Nanobody mutations against a bacterial core-binding domain

A tryptophan stands out among the leucines, phenylalanines and acidic residues of this site on a bacterial core-binding (CB) domain-containing protein. The binder is a 122-residue nanobody. All structures are computed, and every verdict on binding comes from assessing those models, not from measurement.

Target: MCCTASKEAVHRTVQSYRDAWRLFLRFTAKRRKRPVADLELEDFTEADVLSFLNHIEHERHSTTITRNCRLAALRSFFSFVAEHEPLAAKQCAEVLHVPFKLAWLDSL

Starting nanobody: QVQLVESGGGSVQAGGSLRLSCAASGSIAGKYTLGWYRQAPGKQRELVAAISSRGRTLYADFVKGRFTISRDNAKNTVYLQMNSLKPEDTAVYYCKAVFILRGADGDDIDYWGQGTQVTVSS

Predicted starting complex, target first:
């Protein structure tokens, strides 16, 4: 739903963008044992994204479709950040290499 | 709600030095990066240097070791020490701050100063 390209889905994609980023921030803070306020640009690596996606899939029981929606939202955020912050360009490129999973895997 | 005030611009002869300062104030709680950009007449604004709150730096290729960015987190101030200045360094220099975490709330994440003129005469 949040990954579709329709005009209504663009609006829901913005909401999913904020939700995914907030979940990712809280997860990263917990994983790194730091308050959210102490997180910095350097803390949002490809490894942190992969750990988050693994967490939501295996510990929160999210479907492959939900995992891919969260990844799409995070990729969009990192693309936006790369346009605004050159220091993030390499990190953003690394996050953009994280692959989507095939959604039909959930039906097996 | 973030104000960035640049200072230290002016005119110098080729080979001279200038030190730019940019002080951030207002709603500046949290972590942010600071950077310097420049725009010469008829050209696009381009990155000069950027620095993270932890001190990680990035320089444009044209800097070639002539400029040094630094920051004082206690003063919320970024500096650009410009040495060996060339006439092609003539531009308006802008300070930029980027608050990555504000993106979670849908807020604007980047803020610009008004700029300071640097003029390098041959």
């Amino acid at each position: 739903m949040c990954c579709t390209a329709s005009k209504e889905a663009v609006h829901r994609t913005v909401q999913s963008y904020r939700d995914a980023w907030r979940l990712f921030l809280r997860f990263t803070a917990k994983r790194r044992k730091r308050p959210v306020a102490d997180l910095e640009l350097e803390d949002f690596t490809e490894a942190d994204v992969l750990s988050f996606l693994n967490h939501i899939e295996h510990e929160r029981h999210s479907t492959t479709i939900t995992r891919n929606c969260r990844l799409a939202a995070l990729r969009s955020f990192f693309s936006f950040v790369a346009e605004h912050e050159p220091l993030a360009a390499k990190q953003c490129a690394e996050v953009l290499h994280v692959p989507f999973k095939l959604a039909w895997l959930d039906s097996l | 709600q973030v104000q960035l005030v640049e200072s230290g611009g002016g005119s110098v002869q080729a080979g001279g030095s200038l030190r730019l300062s940019c002080a951030a104030s207002g709603s500046i709680a949290g972590k942010y990066t600071l950077g310097w950009y420049r725009q010469a007449p008829g050209k696009q604004r381009e990155l000069v240097a950027a620095i993270s709150s932890r001190g990680r730096t990035l320089y444009a290729d044209f800097v070639k070791g002539r400029f040094t960015i630094s920051r004082d987190n206690a003063k919320n101030t970024v500096y650009l020490q410009m040495n060996s200045l060339k006439p092609e360094d003539t531009a308006v220099y802008y300070c930029k701050a980027v608050f990555i975490l504000r993106g979670a709330d849908g807020d604007d994440i980047d803020y610009w100063g008004q700029g300071t003129q640097v003029t390098v005469s041959s």

Numbering runs sequentially along each chain, not by an antibody scheme. Mutations are always in the binder, and the residues they contact are the target's. Each mutant is built on and compared with the baseline, the best design so far.

Problem 1. Binder T33 and S52 hydrogen-bond to target E85 and E42, while R54 and R56 form salt bridges with E40, E42 and D43 between them. Say whether T33R+S52K+R54N+R56I raises predicted binding. Solution. It doesn't; it lowers it sharply. The model cannot place the mutant reliably. Removing both CDR2 arginines from the acidic patch is a plausible cause, though no mutation is isolated.

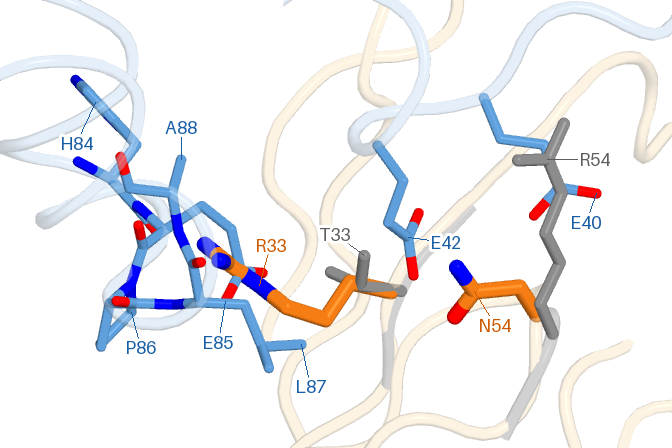
T33R and R54N overlaid on the earlier pose near target E40, E42 and E85, with old side chains gray, new ones orange and target residues blue. These views use one predicted model apiece and draw its polar contacts as dashes; only those that persist from model to model count as bonds in the text.

Problem 2. In CDR3, R102 has no steady partner and D105 pairs with target R22. What does R102I+D105P do to predicted affinity? Solution. It raises it, and this mutant becomes the baseline. The pose shifts: I102 lies against target W21, E40, L41 and F44, and P105 against F77. Covering this largely nonpolar surface probably outweighs the lost salt bridge.

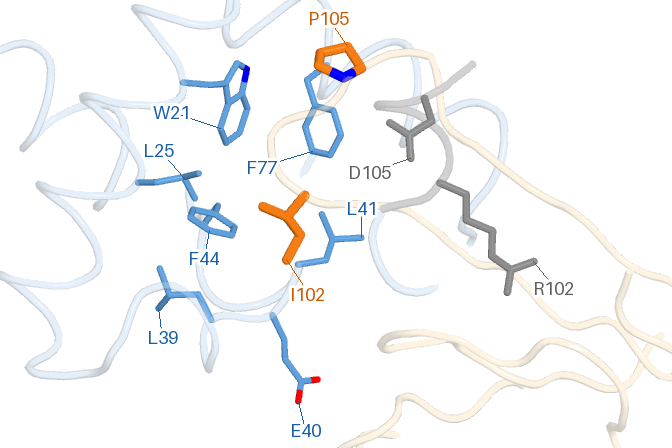
R102I and D105P with target W21, L41, F44 and F77.

Problem 3. CDR1 T33 touches target E85 and L87, and CDR3 D108 rests on F80. Does T33S+D108L hurt binding? Solution. Yes, predicted binding suffers. S33 keeps only the E85 hydrogen bond. L108 reaches F80, V81 and H84, but binder I100 loses V81 and I102 loses L41, so the added contact may come at its neighbors' expense.

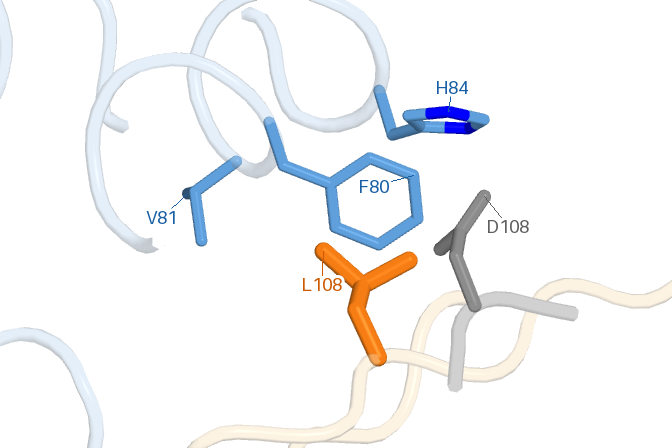
D108L with target F80, V81 and H84.

Problem 4. CDR2 I51 grazes target L87, and I102 sits against W21, E40, L41 and F44. Say what I51D+I102L does to affinity. Solution. The modelled affinity falls steeply. D51 still grazes L87, while L102 leaves its patch and just brushes F77. Position 51 usually faces a nanobody's core, where a charge is unwelcome, so either mutation could be responsible.

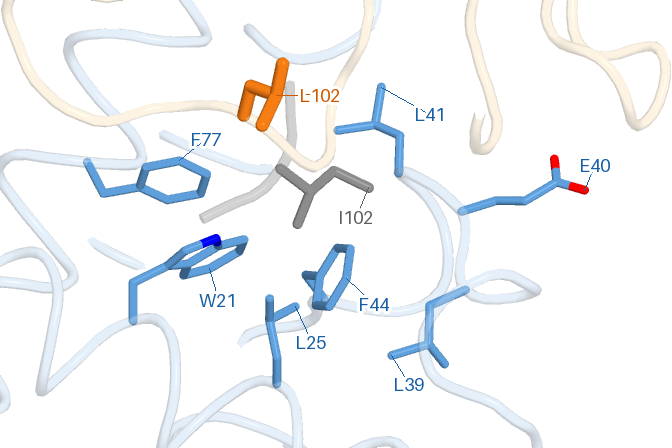
I102L with target W21, L41, F44 and F77.

Problem 5. CDR2 S53 hydrogen-bonds to target E40, and CDR3 G103 skims W21 and F77. Is binding preserved in S53N+G103H? Solution. No, it is predicted to drop. N53 keeps the hydrogen bond and H103 meets V36. The contacts don't explain the decline, though the loop may need glycine's flexibility.

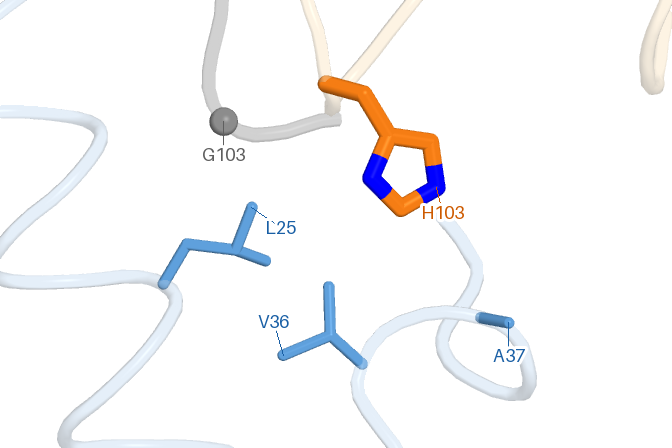
G103H with target L25, V36 and A37.

Problem 6. In CDR3, I100 contacts target F77 and V81, and G106 lightly touches F80. Does I100R+G106M do anything to binding? Solution. Yes, it greatly weakens computed binding. R100 forms a salt bridge with E85, and M106 covers F77 and F80. These apparently cannot replace isoleucine on the nonpolar surface, although losing the glycine may also matter.

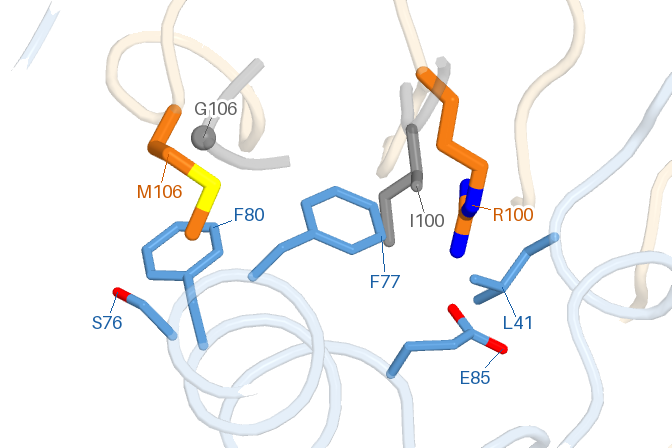
I100R and G106M with target F77, F80 and E85.

Problem 7. Binder T33 touches target E85 and L87, I100 touches F77 and V81, D107 grazes F80, and D110 hydrogen-bonds to H84. Say whether T33N+I100V+D107N+D110Q raises binding. Solution. It doesn't; the prediction is weaker binding. The polar replacements keep their partners, but V100 touches only L41, and binder I102 loses L41 and F44. Thinner hydrophobic packing is the likely cost.

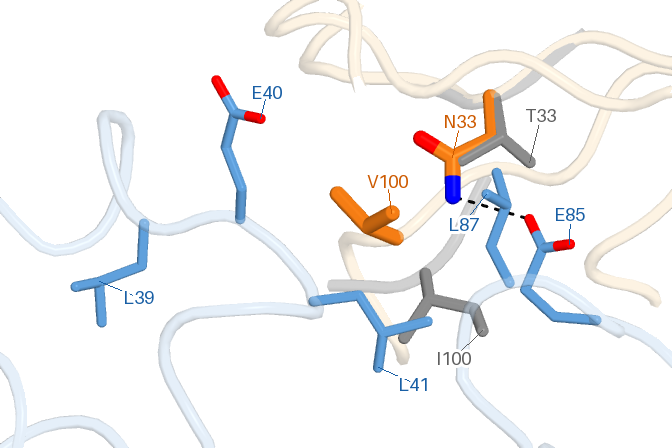
I100V and T33N with target L41, E85 and L87.

Problem 8. Again I100 rests on target F77 and V81, with D107 at the edge of F80. What does I100L+D107Y do to affinity? Solution. It reduces predicted affinity. L100 touches L41, V81 and E85, while Y107 finds no lasting partner. Arginine, valine and leucine all miss F77, suggesting that isoleucine's shape suits position 100, though each comes with other mutations.

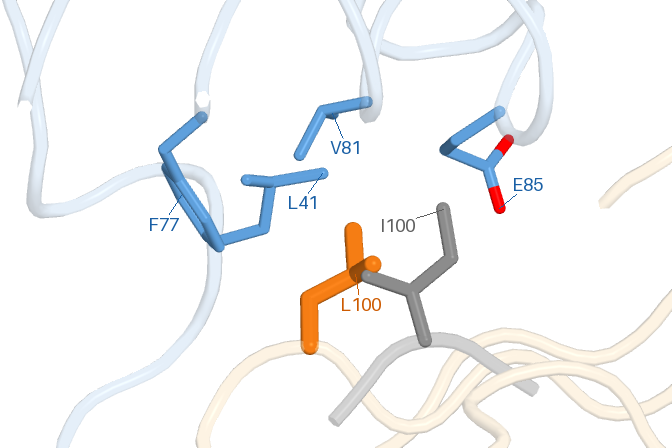
I100L with target L41, F77, V81 and E85.

Problem 9. Binder R54 forms salt bridges with target E40, E42 and D43, and D108 lies on F80. Does R54Y+D108W hurt binding? Solution. Yes, modelled binding suffers badly. Y54 lies against E40 and E42, and W108 against F77 and F80. Tyrosine cannot balance the acidic cluster's charge, which probably matters more than the added aromatic contact.

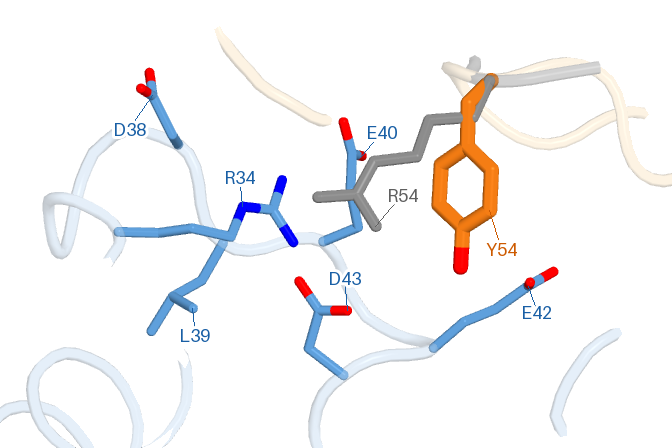
R54Y with target E40, E42 and D43.

Problem 10. Binder G30 and F99 have no steady partners, T33 touches target E85 and L87, and K96, at the base of CDR3, grazes H84. Say what G30D+T33S+K96R+F99Y does to affinity. Solution. Predicted affinity rises, making this the baseline. R96 hydrogen-bonds to the H84 backbone, S33 keeps its bond to E85, and D30 and Y99 stay free. Lysine makes that same backbone bond in several weaker mutants, so contacts alone don't account for the gain.

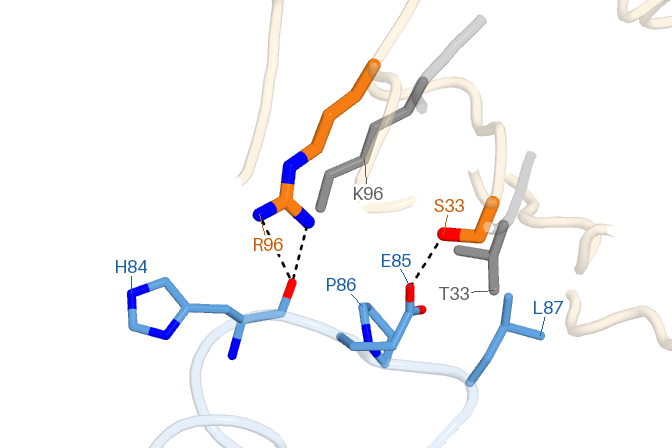
T33S and K96R with target H84, E85 and L87.

Problem 11. CDR2 A50 contacts target L87, and CDR3 I109 contacts F80 and H84. Is binding preserved in A50T+I109A? Solution. No, computed binding is much reduced. T50 still meets L87, but A109 loses both partners and binder P105 leaves F80. Uncovering F80 or crowding position 50 could be the reason.

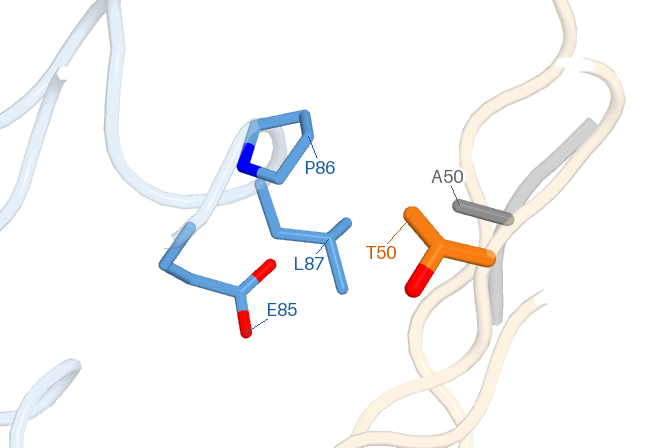
A50T with target E85, P86 and L87.

Problem 12. Binder A50 sits on target L87, and R96 bonds to the H84 backbone. Does A50P+R96Y do anything to binding? Solution. Yes, it is predicted to weaken it severely. P50 retains L87, but Y96 makes no stable contact, and binder I100 and P105 lose L41 and F77 respectively. Proline may distort its strand, adding to the cost of the missing hydrogen bond.

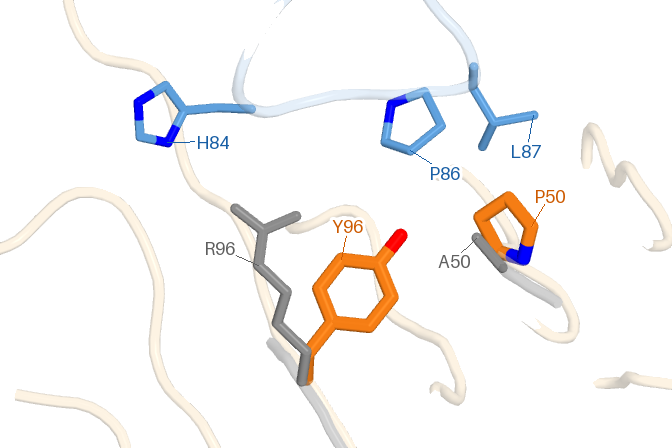
A50P and R96Y with target H84, P86 and L87.

Problem 13. CDR2 L58 covers target P86 and L87, while G103 skims W21 and F77. Say whether L58E+G103F raises binding. Solution. It doesn't; predicted binding falls a long way. E58 keeps only L87. F103 reaches W21 and L25, while binder I102 loses L25 and E40. The ring may compete with I102, and glutamate is a poor match for a nonpolar patch.

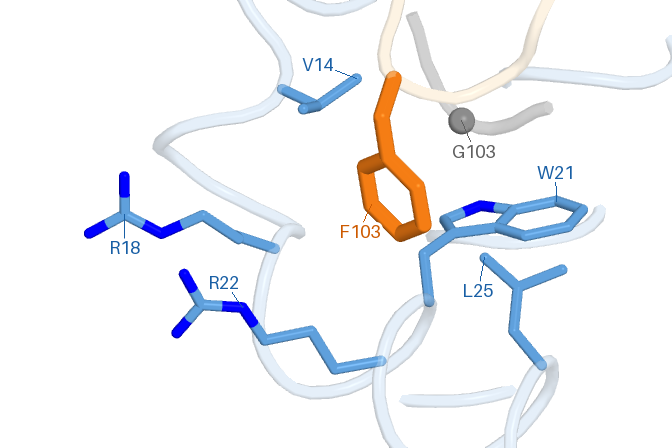
G103F with target W21, R22 and L25.

Problem 14. Binder S33 hydrogen-bonds to target E85, and G106 brushes F80. What does S33F+G106A do to affinity? Solution. It sharply reduces modelled affinity. F33 touches L41, E42, E85 and L87 but cannot make the hydrogen bond. A106 has no steady partner, and binder R56 loses its bond to the L87 backbone. The bulky ring plausibly disrupts these polar contacts.

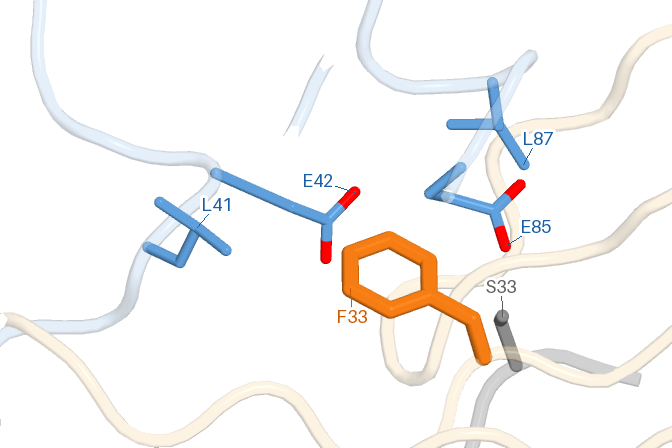
S33F with target L41, E42, E85 and L87.

Problem 15. In CDR3, L101 grazes target F77, and D108 now has no steady partner. Does L101P+D108S hurt binding? Solution. No, it is predicted to help, and this mutant becomes the baseline. P101 still grazes F77, while S108 settles on F80 and binder I109 leaves F80 and H84. Proline may steady the loop, and serine removes a charge beside an aromatic ring, but their effects are not separated.

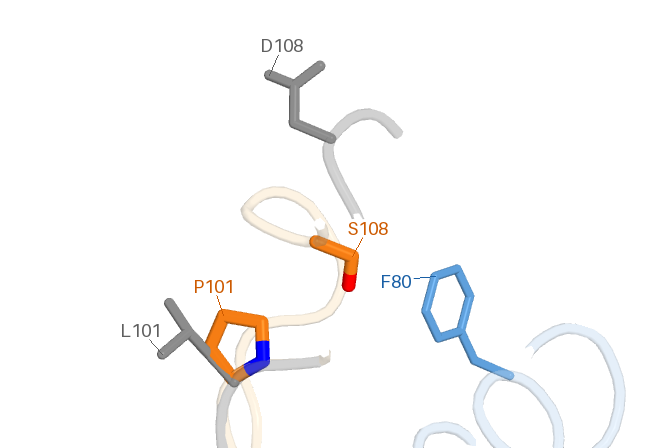
L101P and D108S with target F80.

Problem 16. Binder I102 contacts target W21, L25, E40, L41 and F44, and P105 covers F77 and F80. Say what I102L+P105T does to affinity. Solution. It lowers predicted affinity. L102 keeps every partner except E40, so leucine can occupy this patch. T105 loses both phenylalanines, making the missing proline the likelier cause.

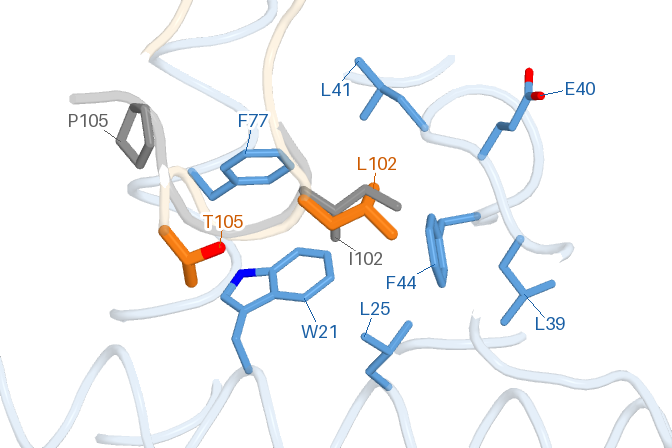
I102L and P105T with target W21, L41, F44 and F77.

The best design is mutant 15, which carries G30D+T33S+K96R+F99Y+L101P+R102I+D105P+D108S. It is predicted to bind far better than the start, with a confidently modelled interface.

Final nanobody: QVQLVESGGGSVQAGGSLRLSCAASGSIADKYSLGWYRQAPGKQRELVAAISSRGRTLYADFVKGRFTISRDNAKNTVYLQMNSLKPEDTAVYYCRAVYIPIGAPGDSIDYWGQGTQVTVSS

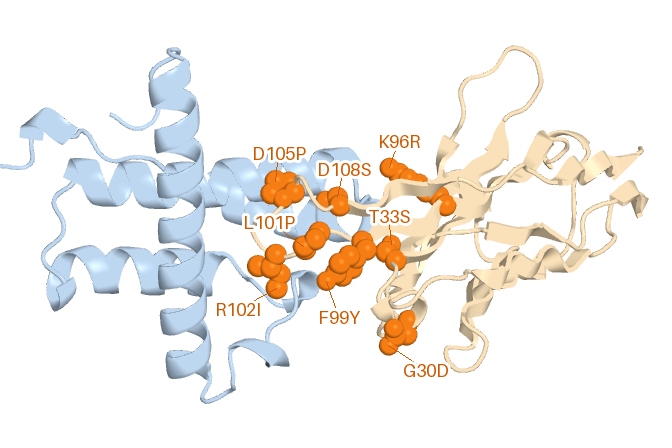
The final complex, with the target pale blue, the binder pale orange and side chains that differ from the start as orange spheres.

The predictions favor a binder with compact nonpolar CDR3 side chains: I102 against target W21, L25, L41 and F44, I100 against L41, F77, F80 and V81, and P105 on F77 and F80, with a small S108 alongside. They also favor arginines at binder positions 54 and 56 facing the acidic E40, E42 and D43 cluster. Binder L47, A50 and L58 cover target P86 and L87, a small hydrogen-bonding residue at 33 meets E85, and R96 reaches the H84 backbone.

Since every mutant combines mutations, the cautions are inferences. The models argue against removing the CDR2 arginines, putting charge at binder positions 51, 58 or 100, adding bulk at 33, 50 or 108, and replacing the glycines at 103 and 106. Extra contacts tend not to pay when they displace those already covering the target's nonpolar surface.